The target is an NlpC/P60 domain-containing protein from Micromonosporaceae.

Target sequence, possibly one domain of the full protein: MPADPPTAAQVLGVARRLHDVVYVWGGVSTYGIDCSGLVHLAWRRFGVRLPRDADDQARATTPLALGEERPGDLYFFARPGRGVHHIGFVSAYPGARRQMLHACYTRRRVIDEPLAGDRADTLVAVHRVSDGRVSALGAD

Starting antibody Fv, numbered sequentially along each chain: VH: EVQLVESGGGLVQPGGSLRLSCAASEITISDDNMRWVRQAPGKGLEWVSDIYKIGAIFYADSVKGRFSISRDNSKNTMYLQMSDLRAEDTAVYYCARASPSKDEGASVWGQGTTVTVSS VL: DIQMTQSPASLSASVGDRVTISCQASQDIDEYLNWYQHKPGRAPKLLIFDASKLHTGVPSRFSGSGSGTHFTLTISSLQPEDIATYYCLQVYSYPLTFGGGTKVEIK

The predicted pose of the binder on its target:
């Protein structure tokens, strides 16, 4: 029998416990993790199997209007005309500045930080992991 | 051979509507980031809109709220629905694959379709 | 919005001449700049991407350079078929913005 779907807050809580885990390209473990690996691992803890790569994660999740994101939703980043190159968790309700929990190559670890500079400039989408993958009723 | 073919241009009065089509062959539109670019008579190129493989959509400020980009993957066709057309929308409209490098596919542009907005 | 200022607006040169076209960005765009060739009645054609990378099938007389805010397109030996208008396009962030174009003619 399928379990009740996790809340985005519960998944974000698991992701927050990975704070300071080392960035490793292709990593999906507590010994080393990359940007889409963090998302994959956090949702997998609750039996939700998202694809491994960020592009595929975008395809498997529901787009939202910018500004409607909630903690636990997903930010996606790309240069114009190019594929997604980065993903992270929305870590706070949008206010004056957006906040993201992500595995960061530049900082070499999982970190929760505001979107600034290049990240703010390359934000292309906000998505939600929908109930549709764990719900038979199609409420969304 | 990879081709993009625009259609649906024509003469329309101000305030009118047109839908442009961009039919693709030998590429799958759902696998690519796609773009509309236009050129008004005597002017330079102007970016109009992008639609991402993942579904994200962006518009130039000059067309926001009036133009809508979409695609029909079953027909391998991208669309630009233009509403509330104005004289400054008169242009040749090109569709293009947005990816610029061989790693993300070869650059492909259509030959253009002409939209004329005139009273 | 990132403003792209292209110069000169037009030029005339002889076959065999070295031609240089400039593009200036209003902010740092790293190397996220493309160059296009556009002949009347034809589709635009990508020449250079990522500031300096030659697109497949483009003659080696075309080259691009620059990063940050200043970029150039060079045609090392102008040929009659190079008569066209050349445009830079920043692909750093939305909205995408073209330069104003440089019309190249043969003397």
């Amino acid at each position: 029998m399928p379990a009740d779907p996790p809340t985005a807050a519960q998944v974000l809580g698991v992701a927050r416990r990975l704070h300071d885990v080392v960035y490793v390209w292709g990593g999906v473990s507590t010994y080393g993790i990359d940007c889409s690996g963090l998302v994959h691992l956090a949702w997998r803890r609750f039996g939700v199997r998202l694809p491994r790569d960020a592009d595929d994660q975008a395809r498997a999740t529901t787009p939202l209007a910018l500004g409607e994101e909630r903690p636990g939703d997903l930010y996606f980043f790309a240069r114009p005309g190019r594929g997604v190159h980065h993903i992270g968790f929305v870590s706070a309700y949008p206010g004056a500045r957006r906040q993201m929990l992500h595995a960061c190559y530049t900082r070499r670890r999982v970190i929760d930080e505001p979107l600034a500079g290049d990240r703010a400039d390359t934000l292309v989408a906000v998505h939600r992991v929908s109930d549709g993958r764990v719900s038979a009723l199609g409420a969304d | 051979e990879v081709q993009l073919v625009e259609s649906g241009g024509g003469l329309v009065q101000p305030g009118g509507s047109l839908r442009l089509s961009c039919a693709a062959s030998e590429i799958t539109i759902s696998d690519d980031n796609m773009r509309w670019v236009r050129q008004a008579p005597g002017k330079g190129l102007e970016w109009v809109s992008d639609i991402y493989k993942i579904g994200a959509i962006f518009y130039a400020d000059s067309v926001k709220g009036r133009f809508s980009i979409s695609r029909d993957n079953s027909k391998n066709t991208m669309y630009l629905q233009m509403s509330d057309l104005r004289a400054e929308d008169t242009a040749v409209y090109y569709c293009a694959r947005a990816s610029p490098s061989k790693d993300e596919g070869a650059s492909v542009w259509g030959q253009g379709t002409t939209v004329t907005v005139s009273s | 919005d990132i403003q792209m200022t292209q110069s000169p607006a037009s030029l005339s040169a002889s076959v065999g001449d070295r031609v240089t076209i400039s593009c200036q960005a209003s902010q740092d765009i790293d190397e996220y700049l493309n160059w296009y060739q556009h002949k009347p009645g034809r589709a635009p054609k990508l020449l250079i991407f990522d500031a300096s990378k030659l697109h497949t099938g483009v003659p080696s007389r075309f080259s691009g350079s620059g990063s940050g805010t200043h970029f150039t397109l060079t045609i090392s030996s102008l040929q009659p078929e190079d008569i066209a208008t050349y445009y830079c396009l920043q692909v750093y962030s939305y909205p995408l913005t073209f330069g104003g174009g440089t019309k190249v003619e043969i003397k």

All structures and binding effects described here were computed, not measured.

Binding was first evaluated for light Y92W, which was predicted to hurt it badly. In the starting design, our initial baseline, this CDR-L3 tyrosine lay against target Arg79 and Asp121 and formed a backbone hydrogen bond with Arg79. With tryptophan, the complex could not be modelled reliably. The larger ring system may have been a poor fit beside those two side chains.

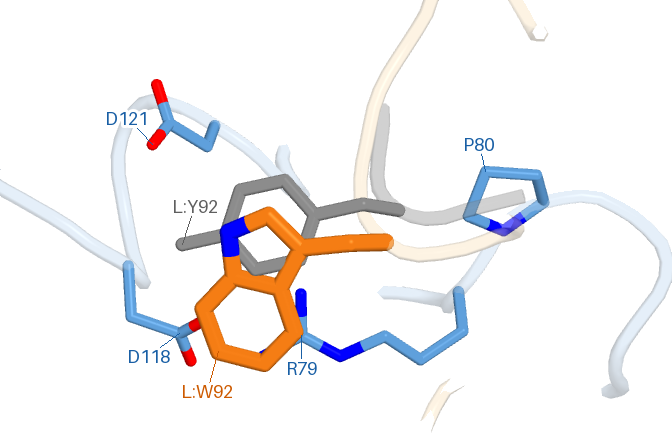
Light Y92W near target Arg79, Pro80, Asp118 and Asp121, with the old side chain in gray, the new one in orange and target residues in blue. Only one of the repeated predictions is pictured each time, with dashes for its possible hydrogen bonds; some don't hold up in repeat predictions, and the text doesn't count them.

In round two, heavy A98G likely made the antibody a much looser binder than the baseline. This CDR-H3 alanine only grazed target Gly81, yet the glycine variant had no dependable docked position. So faint a contact hardly explains the loss. Glycine allows a backbone more freedom, so it may have unsettled the loop.

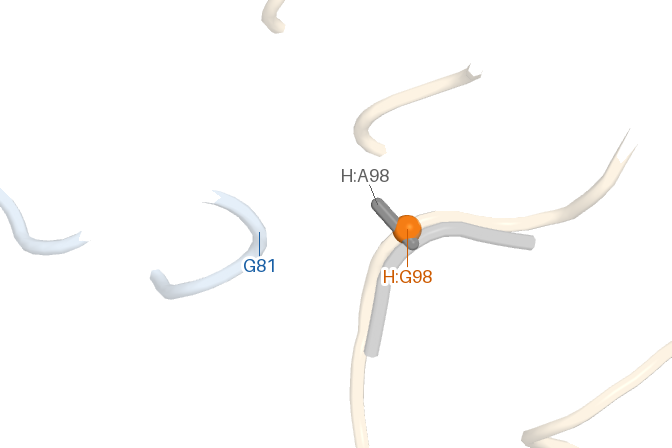
Heavy A98G beside target Gly81.

Light D50Y sharply weakened predicted binding in round three. The aspartate, in CDR-L2, had formed a salt bridge with target Arg82, and without it the placement of the antibody became uncertain. Tyrosine can stack against an arginine, but it is bulkier than aspartate and cannot balance the charge, which probably mattered here.

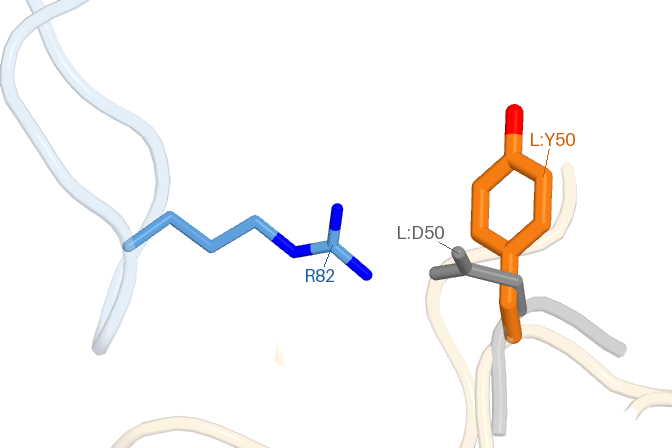
Light D50Y beside target Arg82.

The bottom line on light L96Y, in round four, was far poorer predicted binding. The CDR-L3 leucine had rested against target Pro80, a natural pairing of two nonpolar side chains. The variant gave no trustworthy model of the complex. Aromatic rings often pair well with proline, but this spot may have lacked room for a longer, more rigid side chain.

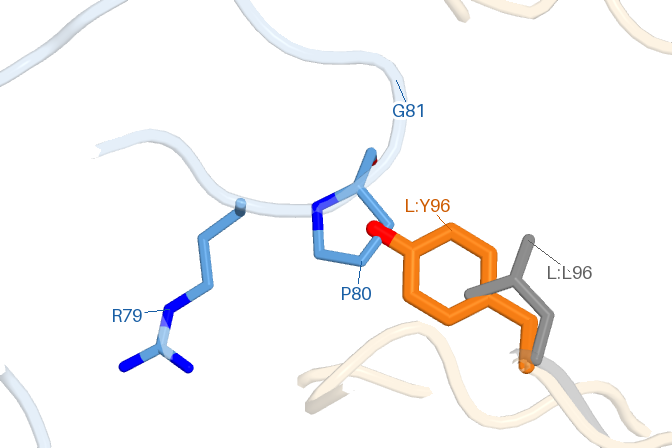
Light L96Y, overlaid on the earlier design's pose, with target Arg79, Pro80 and Gly81.

Round five evaluated light Y92E, which hurt binding in the prediction, though less than tryptophan had. The tyrosine's contacts with target Arg79 and Asp121 again gave way to an uncertain complex. Glutamate could in principle pair with the arginine, but it removed the ring and put a negative charge near the aspartate. Together, the two variants suggested that tyrosine's particular size and shape suited this position.

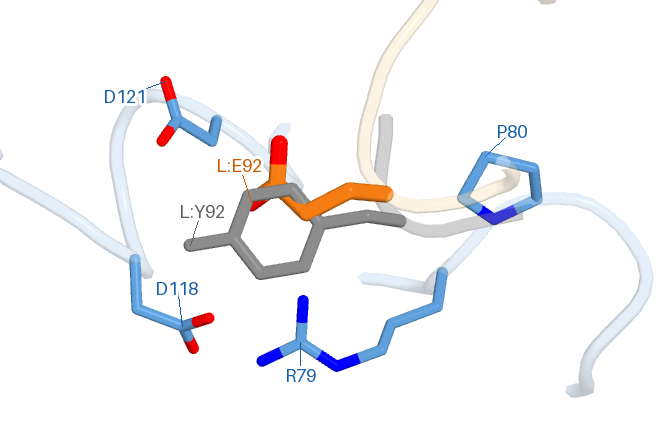
Light Y92E near target Arg79, Pro80, Asp118 and Asp121.

In round six, light V91D likely made the antibody a tighter binder. The CDR-L3 valine had only brushed target Arg79 and Pro80, whereas the aspartate formed a salt bridge with target Arg82. Around it, heavy Tyr52 and Ala98 settled against target Gly81 and heavy Pro100 against Arg82, while heavy Ile54 lost touch with target Val84. A side chain that did little had become a charged partner for the arginine, plausibly seating the whole target loop more firmly. This design became the baseline.

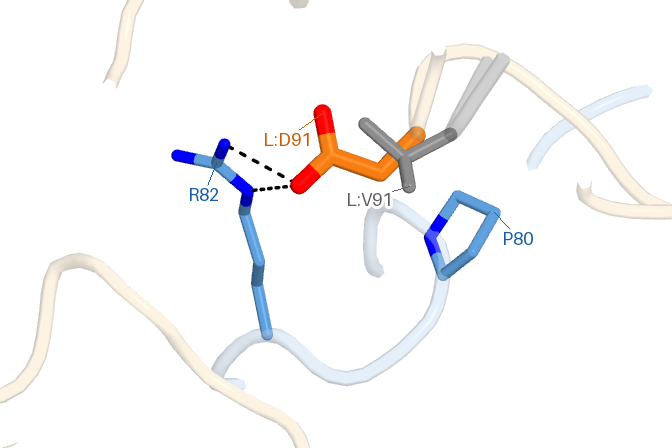
Light V91D with target Pro80 and Arg82.

Heavy Y52W greatly weakened modelled binding in round seven. This CDR-H2 tyrosine had hydrogen-bonded to the backbone of target Arg79 and Gly81 and lain against Gly81 and Val124. No convincing bound arrangement emerged with tryptophan. Its two fused rings may have been too large to sit so close to the target's backbone.

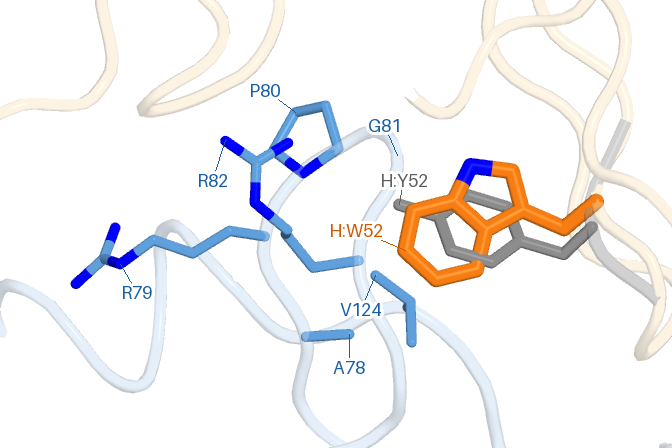
Heavy Y52W with target Ala78 through Arg82 and Val124.

For heavy S99D, in round eight, the bottom line was improved predicted binding. In the baseline, the CDR-H3 serine had made only glancing contact with target Gly81 and Arg82. The aspartate pressed against Arg82, and heavy Lys53 gained close contact with target Asp55. The new residue formed no salt bridge in the model, so the benefit may have come from a snugger fit and a more negative environment for the arginine. The substitution joined light V91D in the baseline.

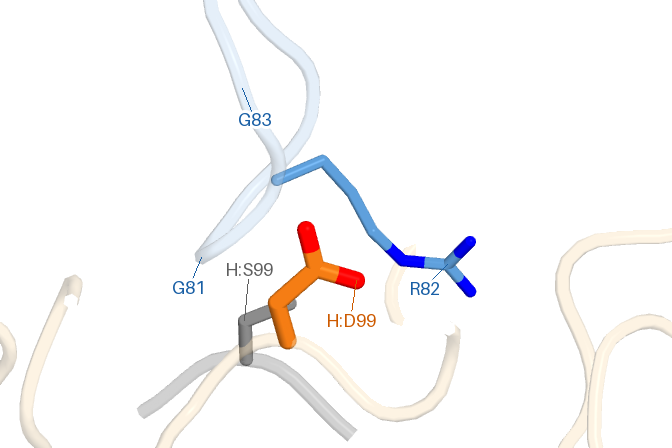
Heavy S99D with target Gly81, Arg82 and Gly83.

Binding was next evaluated for light N34D, which was predicted to hurt it. The CDR-L1 asparagine had sat at the edge of contact with target Arg82, and the aspartate made a salt bridge to it. Heavy Asp103 also formed a salt bridge with that arginine, heavy Glu104 made a backbone hydrogen bond to it, and heavy Lys53 came against target Arg59. However, heavy Ala98 lost its packing on target Gly81, and heavy Asp99 and Pro100 lost theirs on Arg82. One reading is that the site already had enough negative charge, and that more rearranged CDR-H3 at the expense of a close fit.

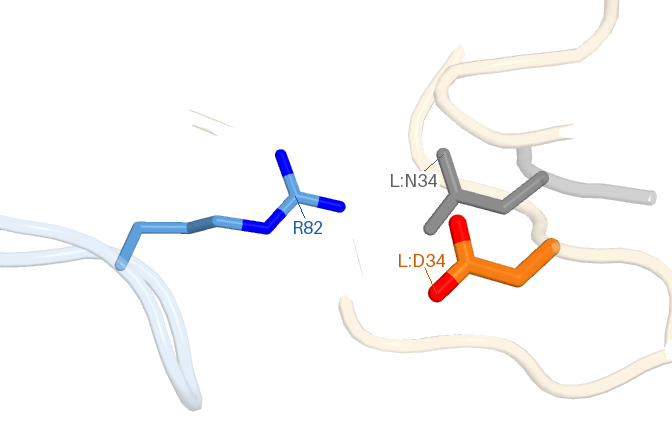
Light N34D beside target Arg82.

In round ten, light S93Y likely tightened binding relative to the baseline. The CDR-L3 serine had scarcely reached target Pro80. Tyrosine extended to a helical patch of the target, where it hydrogen-bonded to Asp118 and lay against Asp121 and Thr122. Heavy Ser30 also recovered a backbone hydrogen bond to target Arg59. A broad ring tipped with a hydroxyl suits such a polar surface, and it probably helped by widening the interface. It was carried forward with the two earlier aspartates.

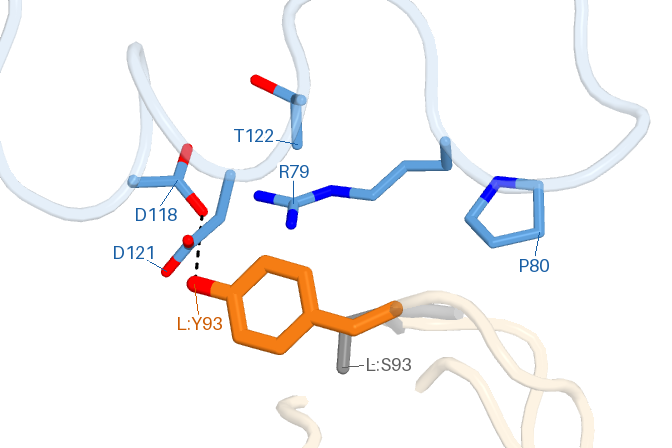
Light S93Y with target Arg79, Pro80, Asp118, Asp121 and Thr122.

Heavy I54N weakened computed binding in round eleven. In the current baseline, this CDR-H2 isoleucine nestled against target Ala58 and Val84, while the asparagine touched target His127 instead. Heavy Tyr52 gained contact with target Val124, but heavy Ser30 lost its hydrogen bond to target Arg59 and heavy Lys53 its packing on target Asp55. Alanine and valine side chains offer an amide nothing to hydrogen-bond with, so this patch seemed to prefer a hydrophobic partner.

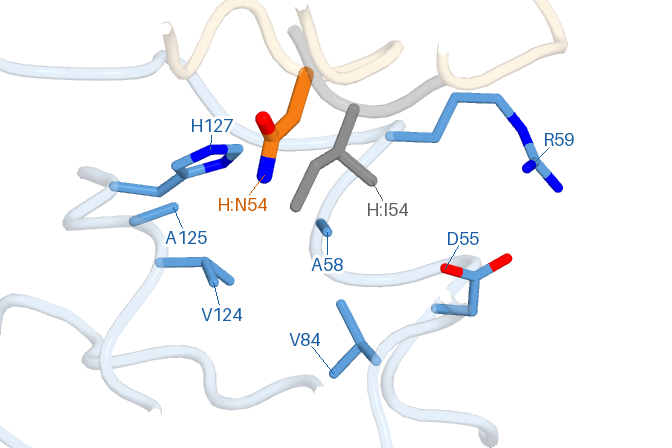
Heavy I54N with target Asp55, Ala58, Arg59, Val84, Val124, Ala125 and His127.

The bottom line on heavy Y52S, in round twelve, was essentially unchanged predicted binding. The tyrosine had packed against target Ala78 and Gly81 and hydrogen-bonded to the backbone of Arg79 and Gly81, while serine made no lasting contact. Heavy Ser30 and Asn33 also lost hydrogen bonds, to target Arg59 and Arg82 respectively, and heavy Lys53 lost its packing on target Asp55. The only gain was light Tyr93 lying against target Asp118. The contacts do not explain why so many losses cost so little. Alongside the tryptophan result, this suggested that the position tolerated empty space better than extra bulk. The baseline kept its tyrosine.

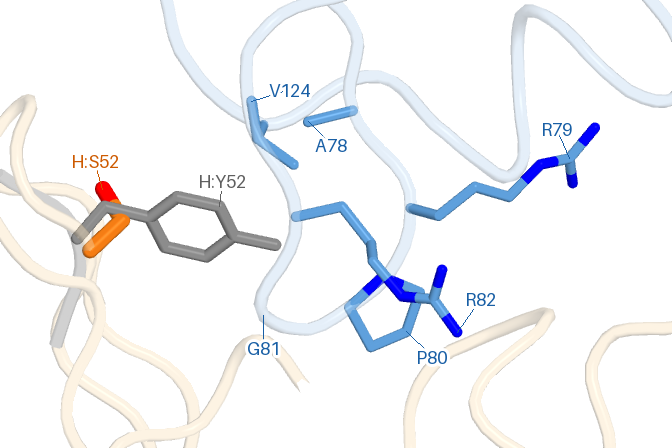
Heavy Y52S with target Ala78 through Arg82 and Val124.

Round thirteen evaluated heavy D50S, which hurt predicted binding. This CDR-H2 aspartate had only skimmed target Pro80 and Gly81, and serine made no consistent contact. Heavy Tyr52 lost its packing on target Ala78 and Gly81, and heavy Ser30 its hydrogen bond to target Arg59, while heavy Asp103 gained a salt bridge and a backbone hydrogen bond with target Arg82. The aspartate may have worked indirectly, holding its neighbours in position around the target loop.

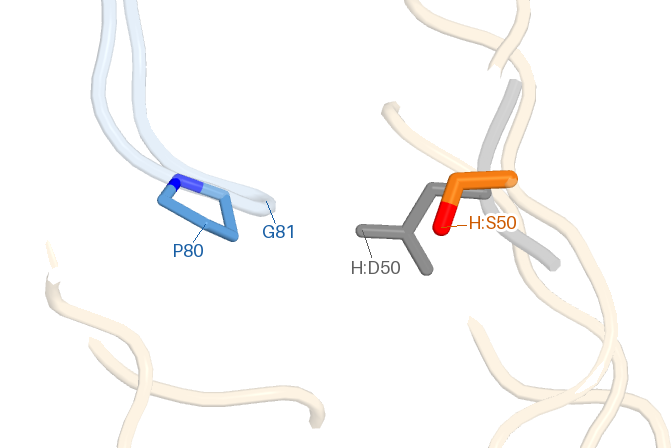
Heavy D50S beside target Pro80 and Gly81.

In round fourteen, heavy R35V likely made the antibody a far looser binder. The CDR-H1 arginine had been in marginal contact with target Pro80 and Gly81, and the shorter valine had no stable hold on the target. Heavy Asn33 and Tyr52 both lost their packing on Gly81, and heavy Ser30 its hydrogen bond to target Arg59. New contacts from heavy Tyr52 to target Val124 and from heavy Asp103 to target Arg82 did not compensate. The arginine's length or charge may have supported the surface beneath the target loop, though its direct contacts leave the size of the loss unexplained.

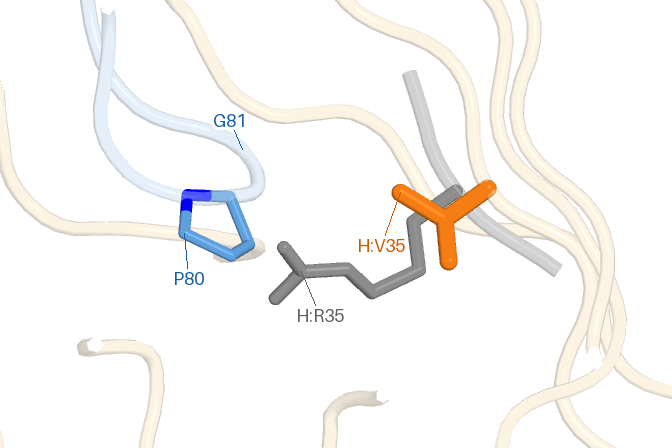
Heavy R35V beside target Pro80 and Gly81.

The best design overall was therefore the one from round ten, combining light V91D/S93Y with heavy S99D. It was predicted to bind far better than the starting antibody, with moderate confidence in the modelled interface.

Its sequence: VH: EVQLVESGGGLVQPGGSLRLSCAASEITISDDNMRWVRQAPGKGLEWVSDIYKIGAIFYADSVKGRFSISRDNSKNTMYLQMSDLRAEDTAVYYCARADPSKDEGASVWGQGTTVTVSS VL: DIQMTQSPASLSASVGDRVTISCQASQDIDEYLNWYQHKPGRAPKLLIFDASKLHTGVPSRFSGSGSGTHFTLTISSLQPEDIATYYCLQDYYYPLTFGGGTKVEIK

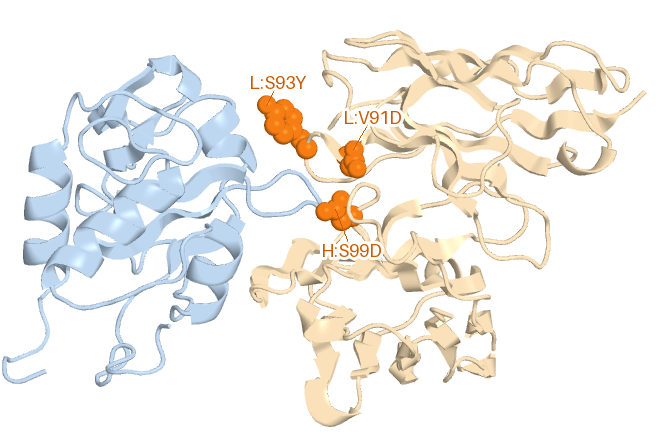
The whole final complex, with the target in pale blue, the antibody in pale orange and side chains that differ from the start as orange spheres.

Taken together, the predictions favor a binder that closely surrounds the target loop from Arg79 to Arg82. For target Arg82, they favor aspartates at light 50 and 91 as salt-bridge partners, with another at heavy 99 packed alongside. Target Arg79 suits a tyrosine at light 92, and target Pro80 a leucine at light 96. Beyond the loop, they favor a tyrosine at light 93 to reach target Asp118, Asp121 and Thr122, and a hydrophobic residue such as isoleucine at heavy 54 for target Ala58 and Val84.

The predictions argue against bulkier rings at light 92, light 96 and heavy 52, although heavy 52 can shrink to serine at little apparent cost. They also argue against a further acid at light 34, where a new salt bridge came with lost packing. And they favor keeping heavy Arg35, Asp50 and Ala98, which made little direct contact when tested, yet each cost predicted binding when replaced by something smaller.